Student: The target is the ribonuclease VapC, with this sequence: MTLTYVVDCSLVIDVLSVRDGDEMLRQRLSAPRTLHAPHHLDVEVASTVRGLAAGKKITEHRGEQMLADYARLRITRHPVWPYHPRMWELRHNLGAYDAAYIALAEALGCDLLTGDTKLKNAAGHRATVIVTR

The starting minibinder has 67 residues: SDKEEDEWLKDIEKRAKKRIKAGKELAAEYQEKGTGKDYLKIILKGIKENEASLKEVQKIRAEIRAR

Where do the two meet?

Tutor: Every structure and binding effect here is computed, and none is measured. The binder's first helix runs past target Met1, Gly109, Asp111 and Arg126 to Arg86 and Glu89. Its second helix lies against target Trp81, Tyr83 and the helix end around Ala107 and Leu108. Each new design makes swaps in the best one so far, the working design.

Student: What does E29H do?

Tutor: Predicted binding is essentially unchanged. Binder Glu29, on the first helix, forms a salt bridge with target Arg126, whereas histidine touches and hydrogen-bonds to target Glu89, as binder Tyr30 now does too. One polar arrangement seems to substitute for another, and Glu29 stays.

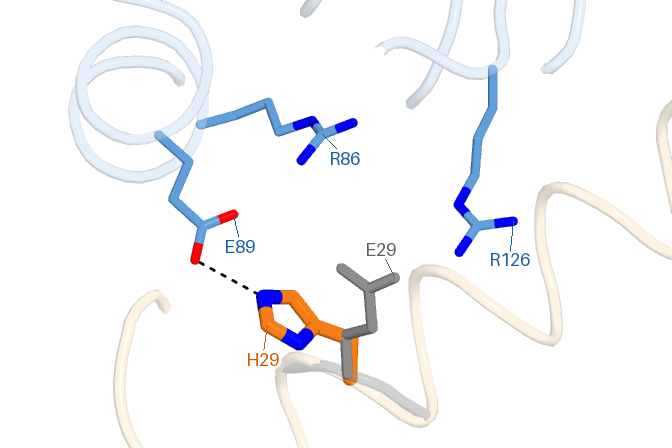
E29H, with the old side chain gray, the new one orange, and target Arg86, Glu89 and Arg126 blue. Dashes in these pictures mark polar contacts in a single prediction; the text counts only contacts that most of the models share.

Student: And R19N?

Tutor: The modelled interaction gets stronger. Binder Arg19 pairs its charge with target Asp111. Asparagine gives up that salt bridge but keeps the hydrogen bond to the target's Gly109 backbone and adds others to Asp111 and Thr128. A shorter polar group may let the first helix settle closer, since binder Trp8 and Ile12 now reach target Leu3, and binder Arg15 reaches target Ile130. Asn19 joins the working design.

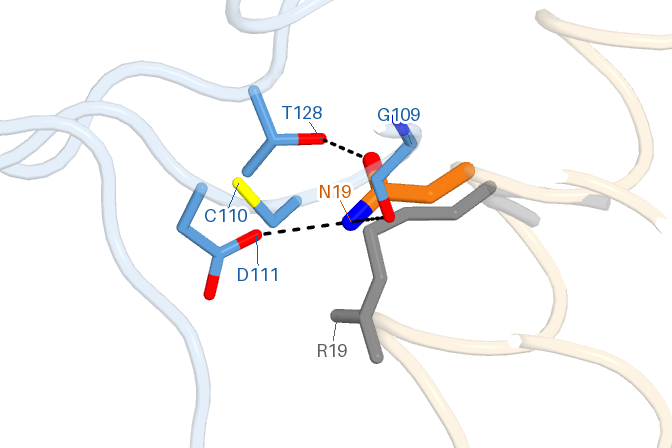
R19N beside target Gly109, Cys110, Asp111 and Thr128.

Student: What about G23A?

Tutor: Predicted affinity is about the same. Binder Gly23 has no lasting contact, and the added methyl only grazes target Glu106, while binder Asn19 loses its bond to the target's Gly109 backbone. Glycine is retained.

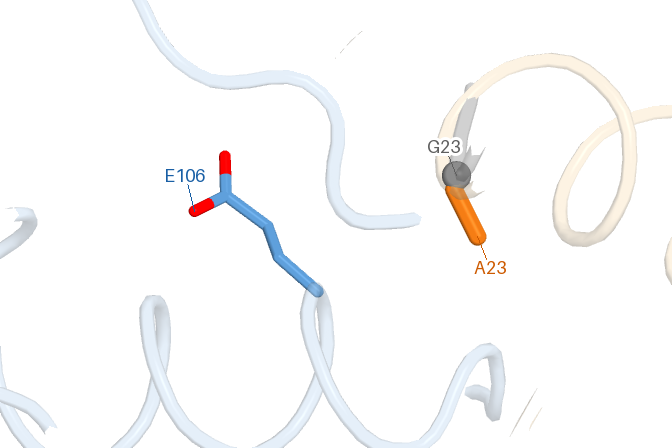
G23A near target Glu106.

Student: How does L26H fare?

Tutor: It brings a large predicted loss. Binder Leu26 rests against target Arg86 and Glu106, and histidine keeps only the former. Binder Tyr39 also loses its hydrogen bond to target Glu106. Charged side chains have nonpolar stems, which leucine probably fits better than a flat, polar ring does.

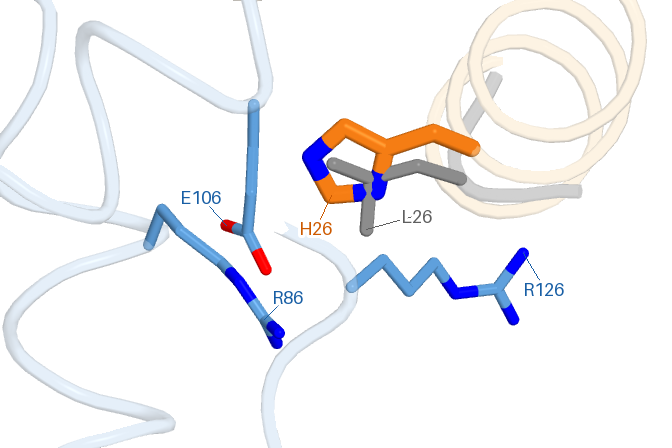
L26H among target Arg86, Glu106 and Arg126.

Student: What happens with Y39D, on the second helix?

Tutor: Predicted binding is sharply reduced. Binder Tyr39 nestles among target Tyr83, Arg86, Ala103 and Ala107, hydrogen-bonding to the target's Glu106 and Ala103 backbone. The variant cannot be placed reliably, so its contacts are unknown. Plausibly, aspartate leaves the ring's space empty and brings a negative charge near target Glu106.

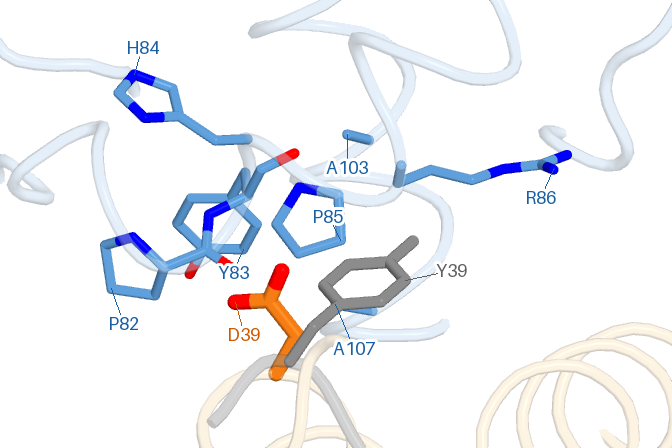
Y39D overlaid on the earlier design's pose, with target Tyr83, Arg86, Ala103 and Ala107.

Student: And L26D together with Y39W?

Tutor: Predicted affinity is far lower, with no dependable bound arrangement. Binder Leu26 and Tyr39 both lean on target Arg86. Aspartate could be repelled by target Glu106, and tryptophan could be too bulky for the tyrosine's niche, but their effects cannot be separated. Neither is kept.

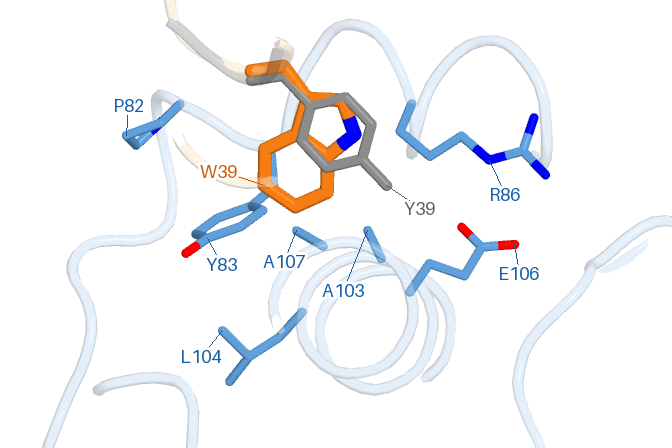
Y39W overlaid on the earlier design's pose, with target Tyr83, Arg86, Glu106 and Ala107.

Student: What comes of N19G with E29D?

Tutor: The modelled interaction gets weaker. Glycine loses binder Asn19's hydrogen bonds and only brushes target Gly109, while binder Asp29 preserves the salt bridge to target Arg126. That suggests the missing amide matters, although the swaps come together and other first-helix contacts shift too.

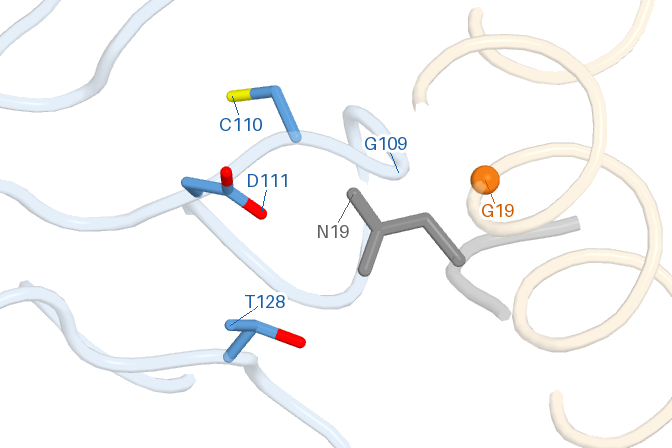
N19G beside target Gly109, Cys110, Asp111 and Thr128.

Student: What does K33P do?

Tutor: The predicted loss is large. Binder Lys33, late in the first helix, forms a salt bridge with target Glu89, and proline finds no steady partner. Proline also lacks the backbone hydrogen a helix relies on, so local distortion may add to the cost.

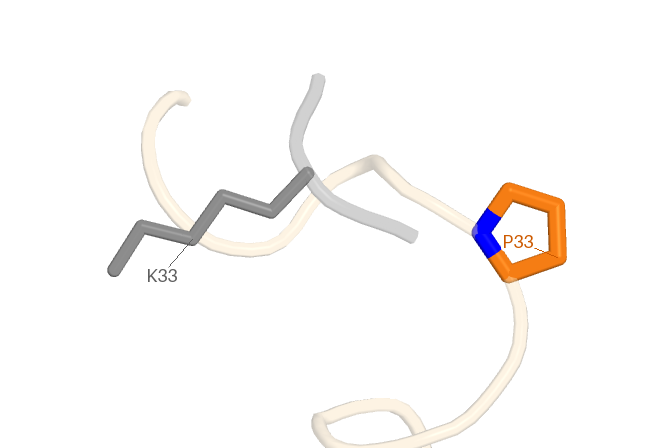
K33P, with the old binder overlaid on the new pose and no target residue near enough to draw.

Student: How about K18H?

Tutor: Predicted binding holds level. Binder Lys18 skims target Thr128, while histidine hydrogen-bonds to the target's Arg126 backbone. Elsewhere, binder Tyr39 slips off target Ala103. The extra bond brings no net advantage, so Lys18 remains.

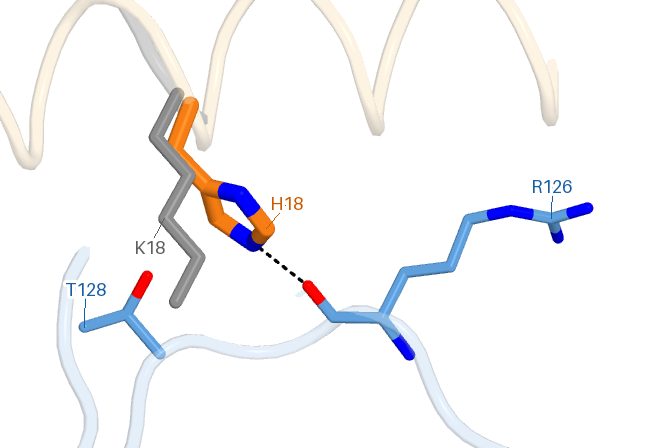
K18H near target Arg126 and Thr128.

Student: And E25G?

Tutor: There is no clear change in predicted affinity. Binder Glu25 loses its salt bridge with target Arg126, which glycine hardly reaches. The bridge may be dispensable because binder Glu29 pairs with the same arginine. The working design still carries only R19N.

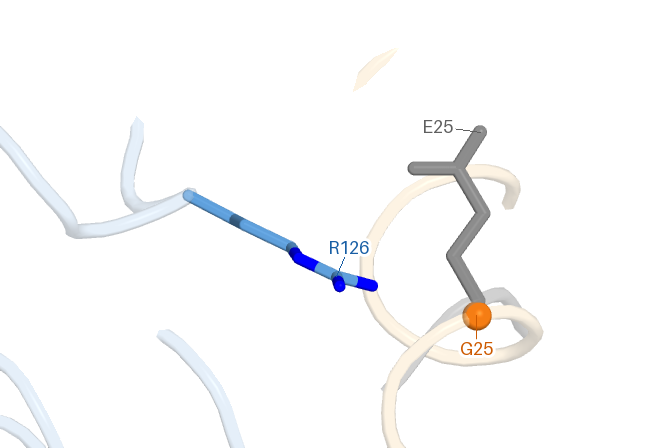
E25G beside target Arg126.

Student: What about K41A with G46N?

Tutor: This pair gives a predicted gain. On the second helix, neither lysine nor alanine at position 41 has a lasting target contact. Binder Gly46 merely grazes target Ala107 and Leu108, whereas asparagine sits against Leu108. Filling that gap may help, as may alanine's preference for helices, but neither swap is tested alone. Both enter the working design, even though binder Asn19 and Tyr39 lose their bonds to the target backbone.

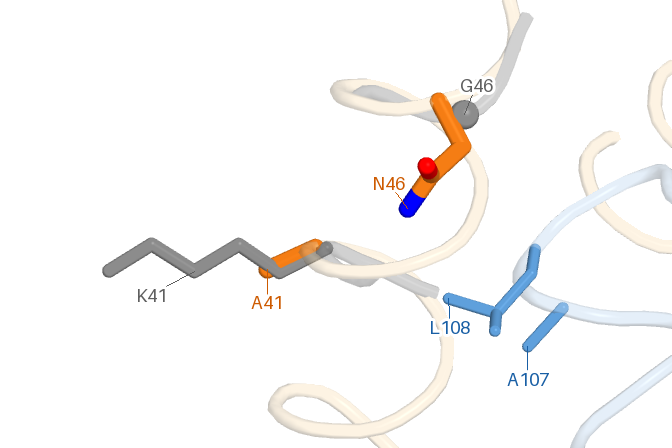
G46N and K41A, with target Ala107 and Leu108.

Student: How does W8Y compare?

Tutor: The modelled interaction is about as strong. Binder Trp8 covers target Met1 and Leu3, while the smaller tyrosine only skirts target Leu3 and Arg33. This edge of the interface appears tolerant, and Trp8 stays.

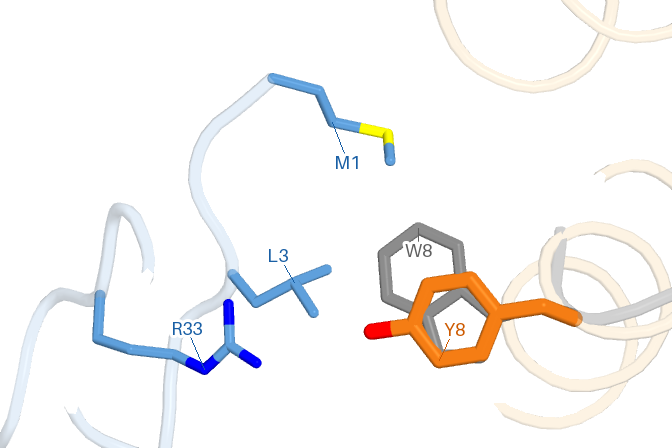
W8Y near target Met1, Leu3 and Arg33.

Student: What follows from D38T with I42R?

Tutor: Predicted binding is greatly reduced. Binder Thr38 keeps aspartate's contact with target Trp81 and adds a bond to the target's Pro82 backbone. Binder Arg42 still meets target Pro82 and Tyr83 but loses isoleucine's contact with target Ala107. A charge in this nonpolar patch is the likelier culprit, though the pairing leaves that unproven.

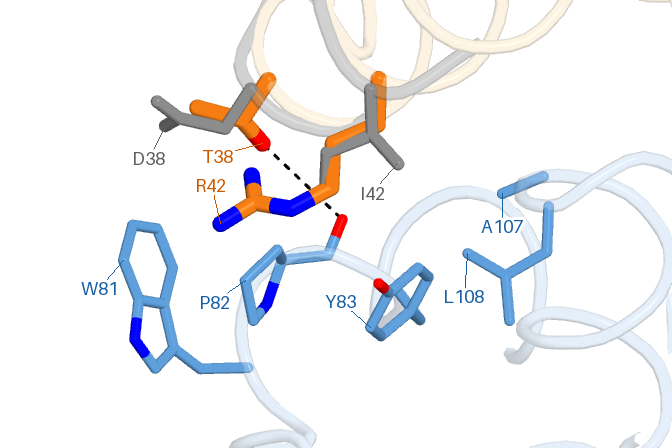
I42R and D38T, with target Trp81, Pro82, Tyr83 and Ala107.

Student: And D38L alone?

Tutor: Predicted affinity stays much the same. Leucine touches target Trp81, as binder Asp38 does, and adds target Pro82, while binder Ile42 loses target Ala107. Position 38 apparently does not need its charge, but the swap is not carried forward.

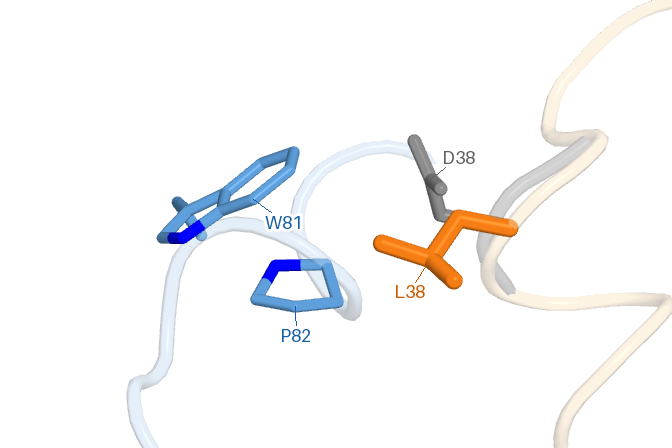
D38L beside target Trp81 and Pro82.

Student: What do I12M and Y39F do together?

Tutor: Predicted affinity is lower. Binder Met12 keeps isoleucine's contact with target Leu3 and adds target Met1, which binder Ile60 no longer touches. Binder Phe39 meets target Tyr83, Arg86 and Ala107 just as tyrosine does. Tyr39 shows no hydrogen bond in the current working design, so the missing hydroxyl is no easy explanation. Binder Tyr30 does lose its bond to target Glu89, but the cause remains unclear.

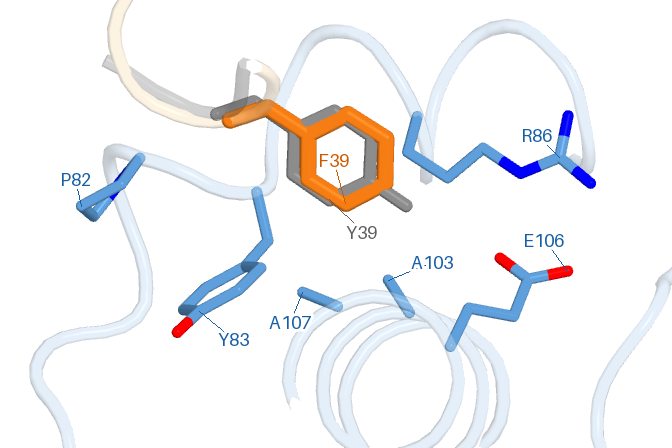
Y39F among target Tyr83, Arg86, Glu106 and Ala107.

Student: What about K33R with I43L?

Tutor: Predicted binding is effectively unchanged. Binder Arg33 maintains the salt bridge to target Glu89, and binder Leu43 the contact with target Ala107. Similar chemistry seems to serve at both positions, and the working design stays as it is.

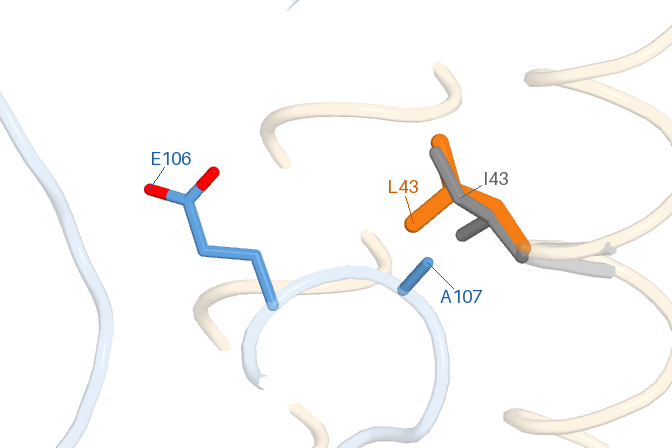
I43L near target Glu106 and Ala107.

Student: How does Y30W turn out?

Tutor: It weakens the modelled interaction. Binder Tyr30 hydrogen-bonds to target Glu89, while tryptophan lies against target Pro85 and Glu89 without that bond. Binder Tyr39 and Ile42 both lose target Ala107, so the larger ring may nudge the second helix away.

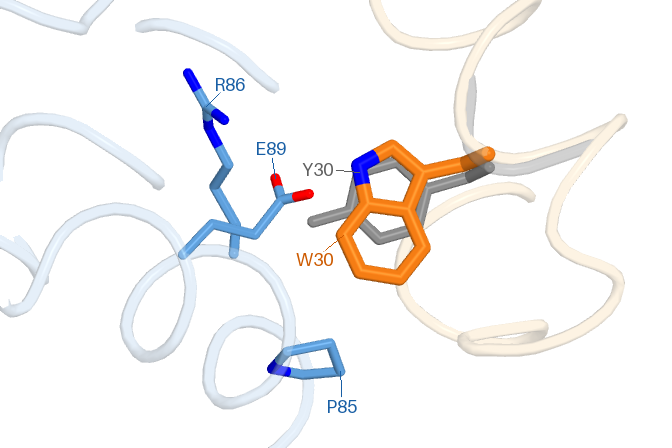
Y30W beside target Pro85, Arg86 and Glu89.

Student: And E25F with D38F?

Tutor: A large predicted loss follows, and the binder's placement becomes uncertain. In the working design, Glu25 pairs with target Arg126 and Asp38 touches target Trp81. Each acid can be replaced singly, by glycine and leucine respectively, so aromatic bulk at one or both sites is a reasonable suspect, with no contacts to confirm it.

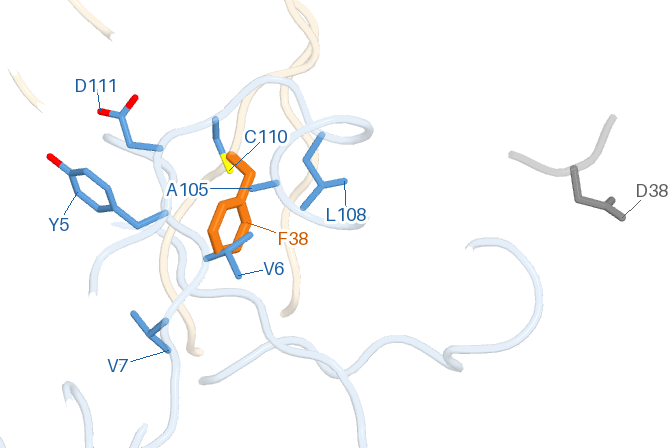
D38F overlaid on the earlier design's pose, with target residues including Tyr5, Leu108, Cys110 and Asp111.

Student: What happens with N19Q and N46R?

Tutor: The modelled interaction gets much weaker. Binder Gln19 keeps the bond to target Asp111 but loses the one to target Thr128, and binder Arg15 comes off target Thr128 and Ile130. Binder Arg46 touches target Ala107 as well as Leu108, while binder Ile42 loses that alanine. Either longer side chain might prop the surfaces apart, and neither is kept.

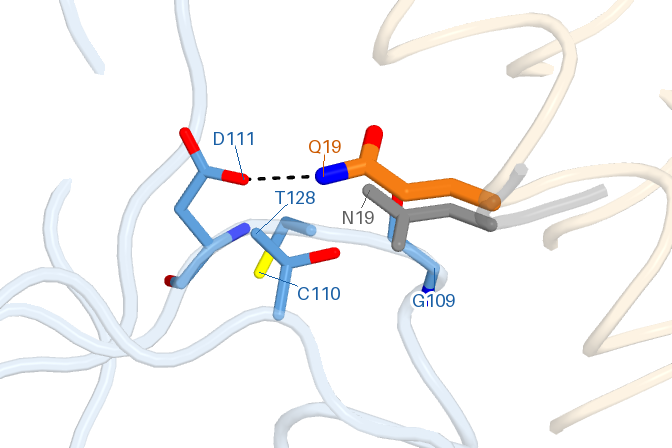
N19Q beside target Gly109, Cys110, Asp111 and Thr128.

Student: Which design is best overall?

Tutor: The one carrying R19N, K41A and G46N, with a confidently modelled interface and far higher predicted affinity than the start: SDKEEDEWLKDIEKRAKKNIKAGKELAAEYQEKGTGKDYLAIILKNIKENEASLKEVQKIRAEIRAR

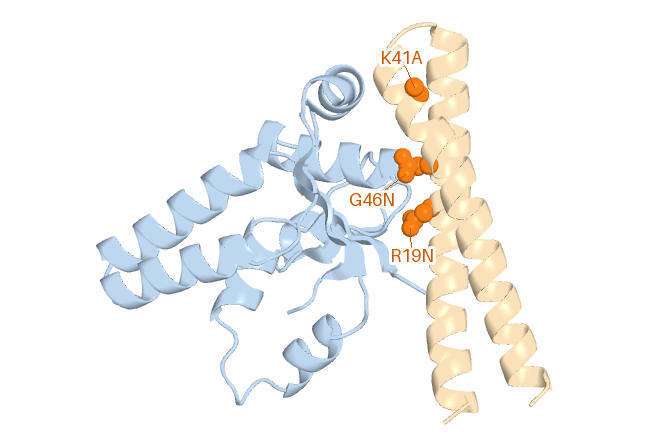
The final complex, with the target pale blue, the binder pale orange, and the side chains from R19N, K41A and G46N as orange spheres.

Student: So what does this target want from a binder?

Tutor: The predictions favor a closely fitted core, with binder Leu26 against target Arg86 and Glu106, and binder Tyr39 and Ile42 on target Tyr83 and Ala107, beside an aliphatic residue at 43. Around it, they favor a short amide at binder position 19 for target Asp111 and Thr128, plus tyrosine at 30 and a positive side chain at 33 for target Glu89. Binder Asn46, against target Leu108, is favored in company with binder Ala41.

Binder positions 8, 18, 23, 25, 29 and 38 each tolerate the single swap tried. The predictions argue against histidine at 26, aspartate at 39, tryptophan at 30 and proline at 33. Less directly, paired swaps caution against a charge at 42, longer side chains at 19 and 46, and phenylalanines at 25 and 38.